Interviewer: The target is an HTH hxlR-type domain-containing protein from Hyphomicrobiales.

Target sequence: MSFDLGPEPAAASGRLNCSVELQEYLSVVQRGLKAITGKWKGEILCLLSEGPKRFNELRRGIPGVTQHMLAAQLRDLEKSGLIVRHDYEQAPPRVEYELSEAGKALRTVGDALHDWAKTYAPASEIDRH

Starting minibinder: MNEFAKEKYAALQEAAKDIEKATTVEELKALIYRVNTLLEQVEGAVFEYQENNDEADPEFERLWAEAFDRADELLDLAYKKLKEAQ

Computed backbone of the complex, before any changes:
Amino acid sequence: MSFDLGPEPAAASGRLNCSVELQEYLSVVQRGLKAITGKWKGEILCLLSEGPKRFNELRRGIPGVTQHMLAAQLRDLEKSGLIVRHDYEQAPPRVEYELSEAGKALRTVGDALHDWAKTYAPASEIDRH
Amino acid sequence: MNEFAKEKYAALQEAAKDIEKATTVEELKALIYRVNTLLEQVEGAVFEYQENNDEADPEFERLWAEAFDRADELLDLAYKKLKEAQ
Repeated sequence: MSFDLGPEPAAASGRLNCSVELQEYLSVVQRGLKAITGKWKGEILCLLSEGPKRFNELRRGIPGVTQHMLAAQLRDLEKSGLIVRHDYEQAPPRVEYELSEAGKALRTVGDALHDWAKTYAPASEIDRH
Repeated sequence: MNEFAKEKYAALQEAAKDIEKATTVEELKALIYRVNTLLEQVEGAVFEYQENNDEADPEFERLWAEAFDRADELLDLAYKKLKEAQ
């Protein structure tokens, strides 16, 4: 993408209203950030990348999470379309959570953010011989 | 809501007594069904509480964590006994 704070706009688009296009672009980016930003959401999505999980499996896999907060984040992730709640009404009854297609697609976003942050958002460094 | 958690914990303790006595595959399968049903009721109550309350209550958190952990323990025990009975 030819987005840039410098001089070169996205020449390939041919669109004339740059202010509107920029606002639409930022709105989309902000929606994506909002969907994945929040306490415990990364941990939930990471655990679900291993396969479907029950509620208590998620709780035990996230040190420090309360049931109240876990329920809230699961509900929010479901509303954002990143996870699916399966109610297996067979005997015995079972409810599991798993990544949706949108949730699975976040792996690429996570990898890119990781690679960028490793280079440009490092922890403190001490120069050693 | 704390009364509901105590009721579910008590039901789990009754199931625990039955699991300890159980000797047949049929008994153990029925008990696994009972514990899973109680576990889903506990999960449902957690979601209902969260929907109606903005903040966690420490007593609620403790009581429901105990119910979750007890249910998991009983499922492990029942599956172990089921395997031994087969």

Designer: Every structure and outcome here is computed rather than measured.

Interviewer: What is the expected binding outcome of V46M, in the binder's second helix?

Designer: Greatly diminished binding is predicted. Valine rests against target Q67, and with methionine the binder has no reliable placement. The longer side chain may not fit there. The starting design remains the baseline.

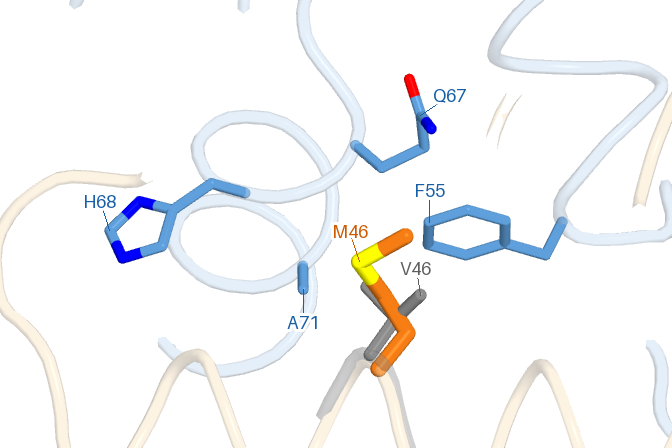
V46M overlaid on the earlier pose near target F55, Q67, H68 and A71, with the old side chain gray, the new one orange and target residues blue. Only one of the repeated predictions is pictured each time, with dashes for its possible hydrogen bonds; the description keeps to bonds found in a majority of the models.

Interviewer: Evaluate Q50L, a turn along that helix: better binder, worse, or equivalent?

Designer: A worse binder, by prediction. Glutamine lies against target H68, A71 and A72 and hydrogen-bonds to R75. With leucine the complex becomes uncertain, perhaps because its forked end fits this surface poorly. Glutamine stays.

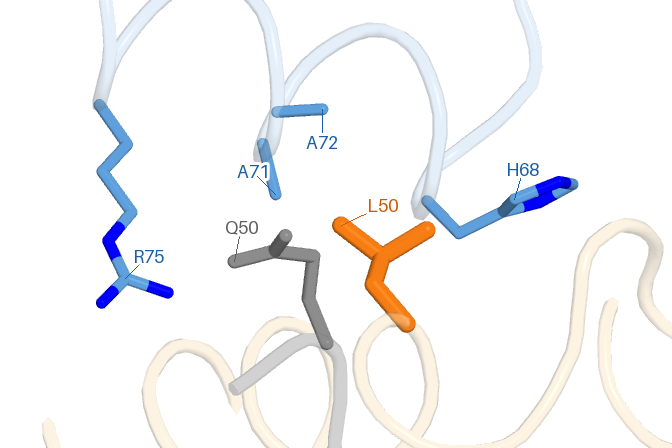
Q50L with target H68, A71, A72 and R75.

Interviewer: Would L75V, in the binder's third helix, bind more weakly than the baseline, or more strongly?

Designer: More weakly, the prediction says, so leucine stays. It only grazes target R54, yet the valine design has no dependable pose. That faint contact hardly explains the loss, though valine's lower preference for helices might contribute.

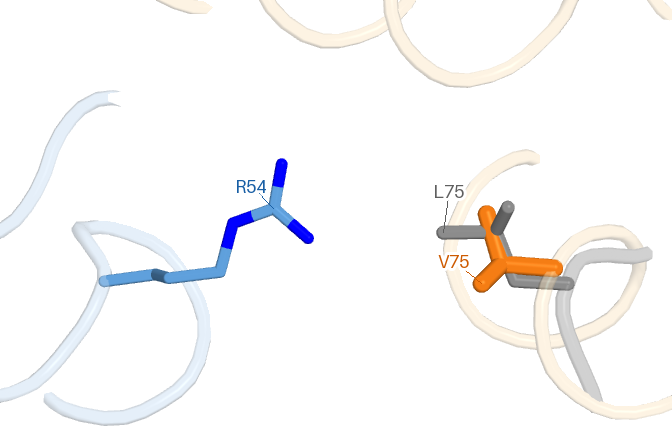
L75V overlaid on the earlier pose beside target R54.

Interviewer: How would you characterise the impact of W64S, also in helix three, on the bound state?

Designer: The modelled bound state is greatly stabilised. Tryptophan, for all its bulk, only brushes target Q67, whereas serine hydrogen-bonds to it. A small hydroxyl group plausibly suits that polar amide, and removing the ring may also relieve crowding. This design becomes the baseline.

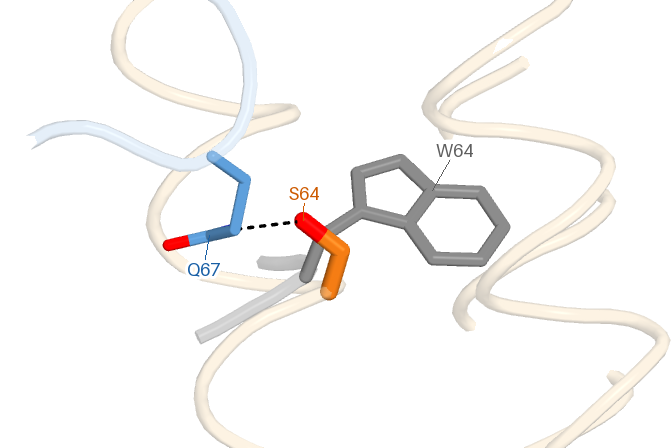
W64S with target Q67.

Interviewer: Quick question: does E40L, in helix two, improve binding?

Designer: Yes, predicted binding goes up. Glutamate touches target V95 but sits near the like charge of target D87. Leucine removes that charge and nestles against target P93, R94 and V95. This apparently outweighs losing binder E43's hydrogen bond to target Y97 and binder F47's contact with target L74. The baseline is now E40L/W64S.

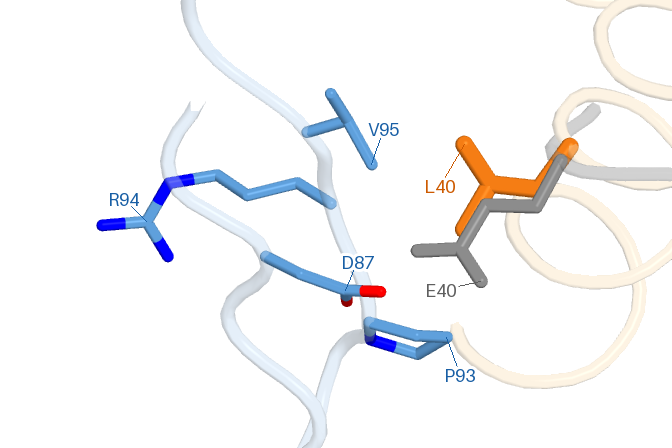
E40L with target D87, P93, R94 and V95.

Interviewer: What outcome is expected from N36T, a turn earlier?

Designer: Binding is expected to be essentially unchanged. Both small polar side chains lie against target P92 and P93. Binder Y33 picks up contact with target P92 while binder L40 loses target R94, with no evident net benefit. Asparagine stays.

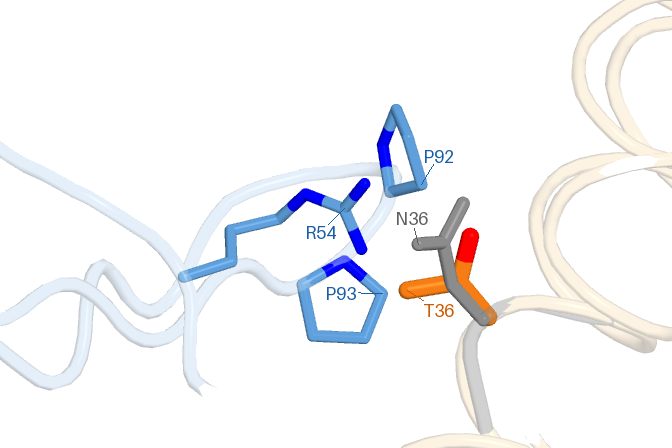
N36T with target R54, P92 and P93.

Interviewer: Evaluate E55N, in the loop between the binder's second and third helices: better, worse, or equivalent?

Designer: Equivalent in the prediction, so the baseline holds. Either residue only skims target H68, which suggests that the negative charge here contributes little.

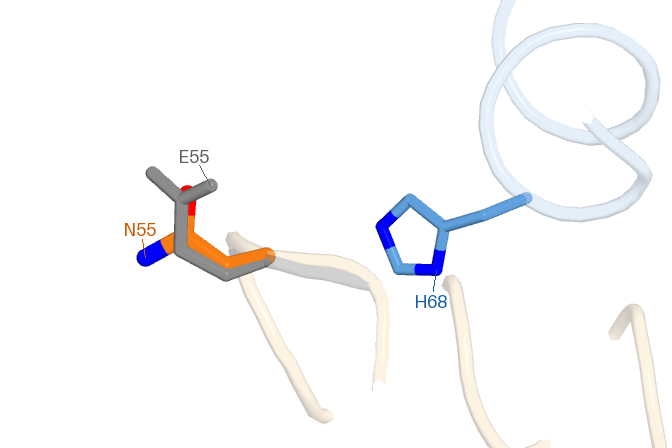
E55N with target H68.

Interviewer: Would D72E, in helix three, make binding weaker or stronger?

Designer: Probably neither; the predictions are roughly equal. Both acids hydrogen-bond to target N56 and form a salt bridge with target R60. The site seems to accommodate the extra length without profiting from it, and aspartate stays.

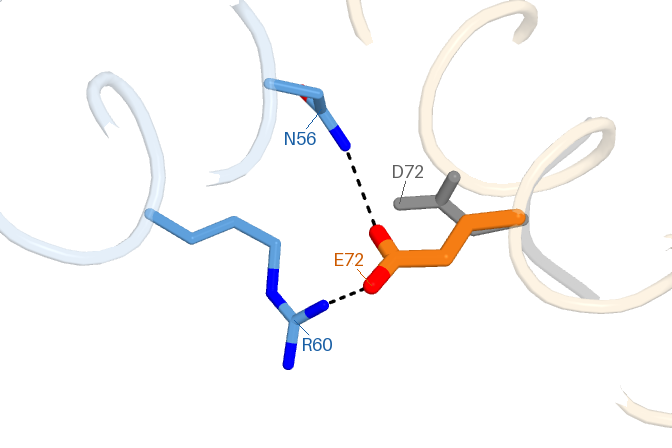
D72E with target N56 and R60.

Interviewer: How does Y49F, in helix two, affect the bound state?

Designer: The computed bound state is about as stable as before. Either ring leans on target H68, so tyrosine's hydroxyl appears dispensable. The replacement is not carried forward.

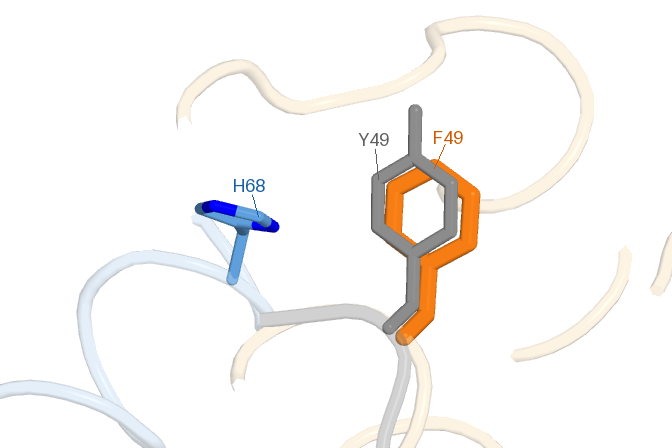
Y49F with target H68.

Interviewer: Does F68K, in helix three, make the binder bind better?

Designer: No, it is predicted to bind far worse. Phenylalanine fits against target F55, N56 and Q67, and the lysine design finds no convincing bound arrangement. A flexible, charged chain probably cannot replace that broad aromatic surface, and nearby target R59 and R60 might repel it. Phenylalanine stays.

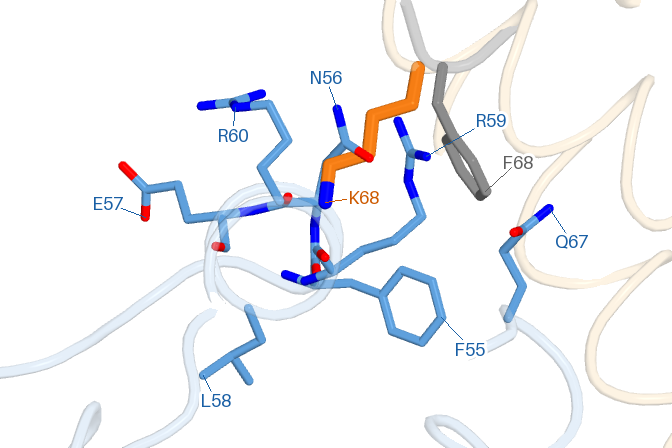
F68K overlaid on the earlier pose, with target residues including F55, N56, R59, R60 and Q67.

Interviewer: What should we expect from I32T, in helix two?

Designer: Little change in predicted binding. Isoleucine sits against target P92, which the smaller threonine scarcely reaches. Binder Y33 gains contact with that proline and may compensate. The baseline keeps isoleucine.

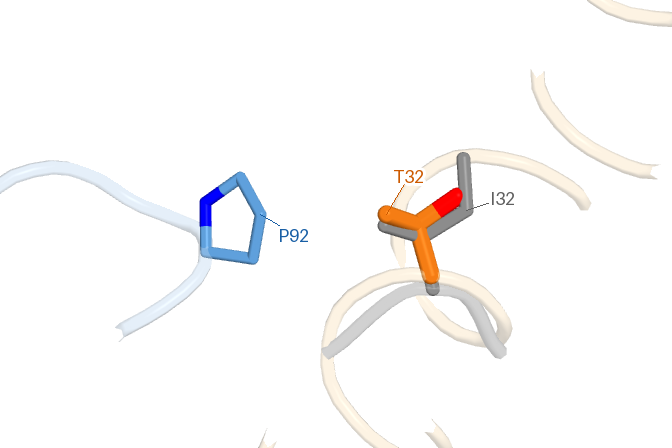
I32T with target P92.

Interviewer: Is the E61M design, altered in helix three, better, worse, or equivalent?

Designer: A far worse binder, as modelled. Glutamate lies against target T66 and Q67 and hydrogen-bonds to the backbone of target Q67 and H68, while its own backbone also bonds to Q67. Methionine leaves the pose unresolved. It has similar reach but no carboxylate, so the likely cost is that grip on the target's backbone. Glutamate stays.

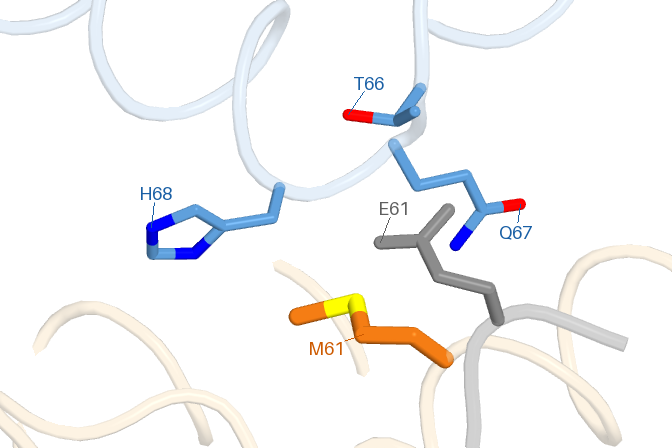
E61M with target T66, Q67 and H68.

Interviewer: Would A65Q, a turn further on, bind more weakly or more strongly?

Designer: Probably neither; computed binding is roughly equal. Alanine is just within reach of target R59 and Q67. Glutamine settles against R59 and bonds through its own backbone to Q67, while binder F47 regains target L74. The added contacts bring no clear advantage, so alanine stays.

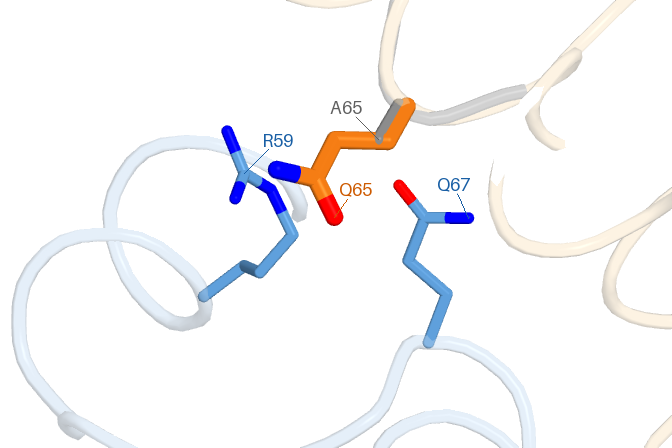
A65Q with target R59 and Q67.

Interviewer: What does L40D, back in helix two, do to the bound state?

Designer: It is predicted to destabilise it. Leucine covers target P93, R94 and V95, whereas aspartate only grazes P93 and V95. Binder E43 and F47 recover their contacts with target Y97 and L74, respectively, but that is not enough. Both acids fare worse than leucine here, suggesting a preference for nonpolar bulk. Leucine stays.

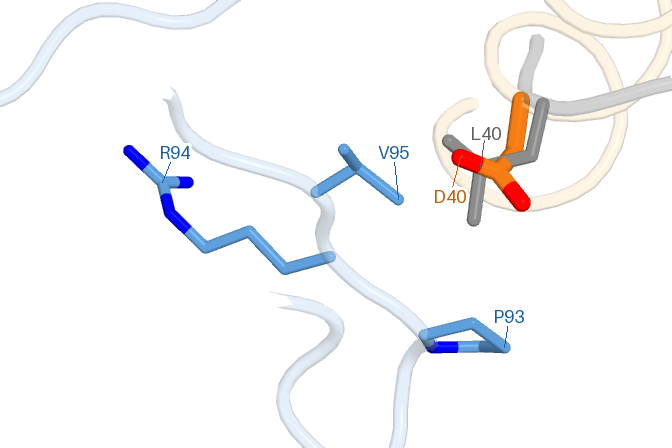
L40D with target P93, R94 and V95.

Interviewer: Does E51D, near the end of helix two, improve binding?

Designer: No, predicted binding stays about the same. The shorter acid keeps the salt bridge with target R75 but no longer lies against it. Binder F47 gains contact with target L74 and R75, possibly making up the difference. Glutamate is retained.

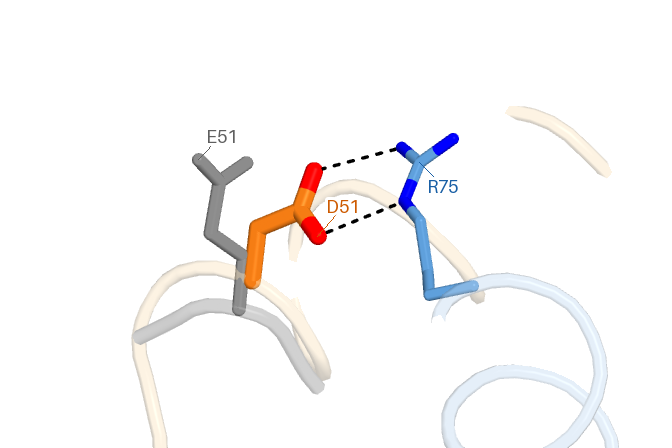
E51D with target R75.

Interviewer: What is the expected outcome of Y79V, in helix three?

Designer: Binding is expected to stay much the same. Tyrosine has only a glancing contact with target P92, and valine has no consistent partner on the target. The position appears peripheral, and the baseline stands.

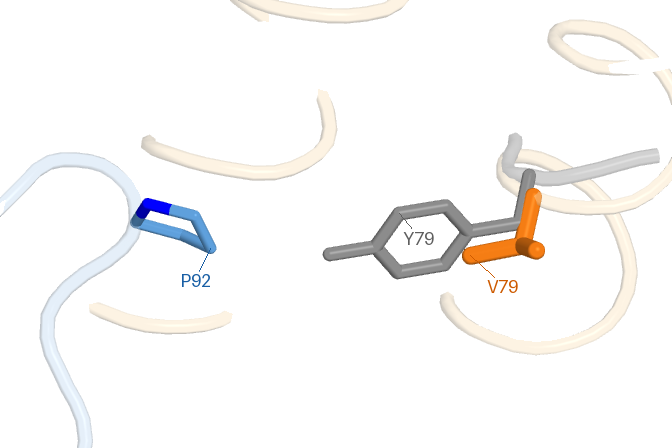
Y79V with target P92.

Interviewer: Evaluate N53H, in the binder's loop: better, worse, or equivalent?

Designer: Equivalent, as computed. Both residues hydrogen-bond to target H68 through their own backbone, which probably explains why this side-chain swap matters little. Asparagine stays.

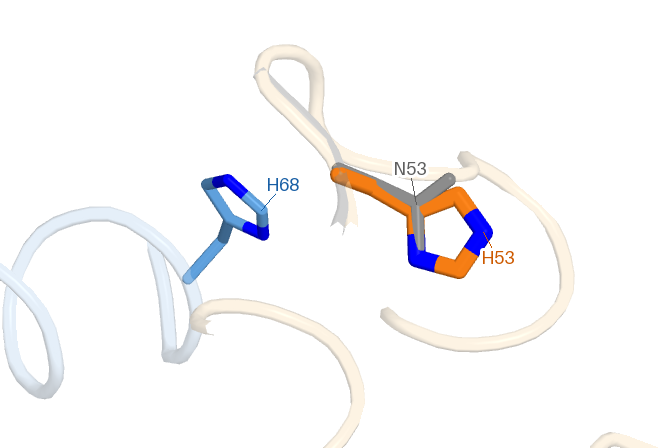
N53H with target H68.

Interviewer: Would Q50V, in helix two, bind more weakly than the baseline, or more strongly?

Designer: Neither, by prediction, so glutamine stays. Valine keeps contact with target H68 and A72 but gives up A71 and the hydrogen bond to R75. Meanwhile binder F47 reaches target R75, and the backbone of binder F68 bonds to target N56. Glutamine's hydrogen bond thus looks dispensable. Leucine's earlier setback may reflect shape, although that design had a different baseline.

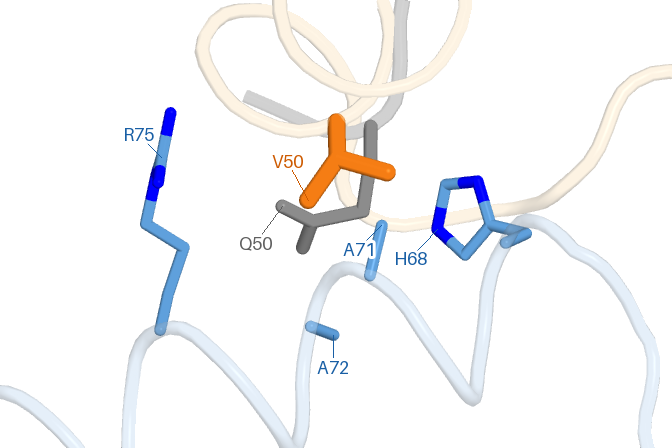
Q50V with target H68, A71, A72 and R75.

Interviewer: How would you characterise the impact of L39Y, also in helix two?

Designer: The modelled bound state is stabilised. Leucine hardly reaches target R54, while tyrosine lies against R54 and N56 and hydrogen-bonds to the backbone of N56. A long ring with a polar tip plausibly suits this polar patch. Binder E43 regains its bond to target Y97, and binder V46 and F47 gain contact with target F55 and L74, respectively, though binder D72 loses its salt bridge with target R60. The replacement is kept.

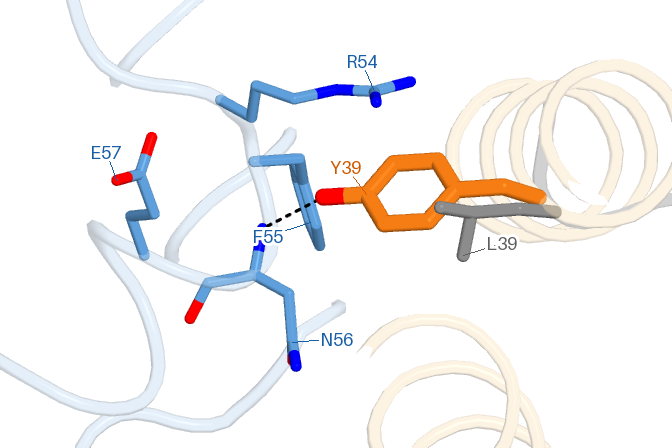
L39Y with target R54, F55, N56 and E57.

Interviewer: Which design ranks best overall?

Designer: L39Y/E40L/W64S, which has a confidently modelled interface and is predicted to bind far better than the start.

Its sequence: MNEFAKEKYAALQEAAKDIEKATTVEELKALIYRVNTLYLQVEGAVFEYQENNDEADPEFERLSAEAFDRADELLDLAYKKLKEAQ

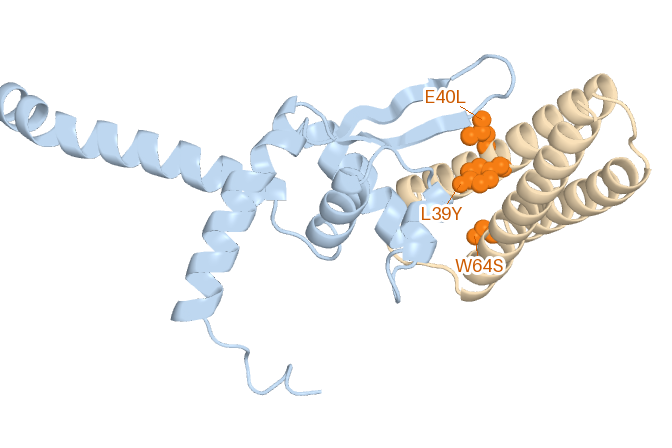
The whole final complex, with the target pale blue, the binder pale orange and the L39Y/E40L/W64S side chains as orange spheres.

Interviewer: What does this target want from a binder?

Designer: The predictions favor a close fit around target F55, Q67 and H68. On the binder, that means compact valine at 46, an aromatic ring at 68, glutamate at 61 to engage the target's backbone, and a small hydrogen-bonding residue such as serine at 64. They also favor leucine at binder position 40, against target P93 to V95, and tyrosine at 39, reaching target R54 and N56.

Binder E43, F47 and D69 also line the modelled interface, but no replacement tests them. Either acid serves at binder positions 51 and 72, and either tyrosine or phenylalanine at 49. The replacements at 32, 36, 53, 55, 65 and 79 make little difference.

The predictions argue against giving the binder an acid at 40, methionine at 46 or 61, tryptophan at 64, lysine at 68 or valine at 75. At binder position 50, they favor glutamine or valine and discourage leucine.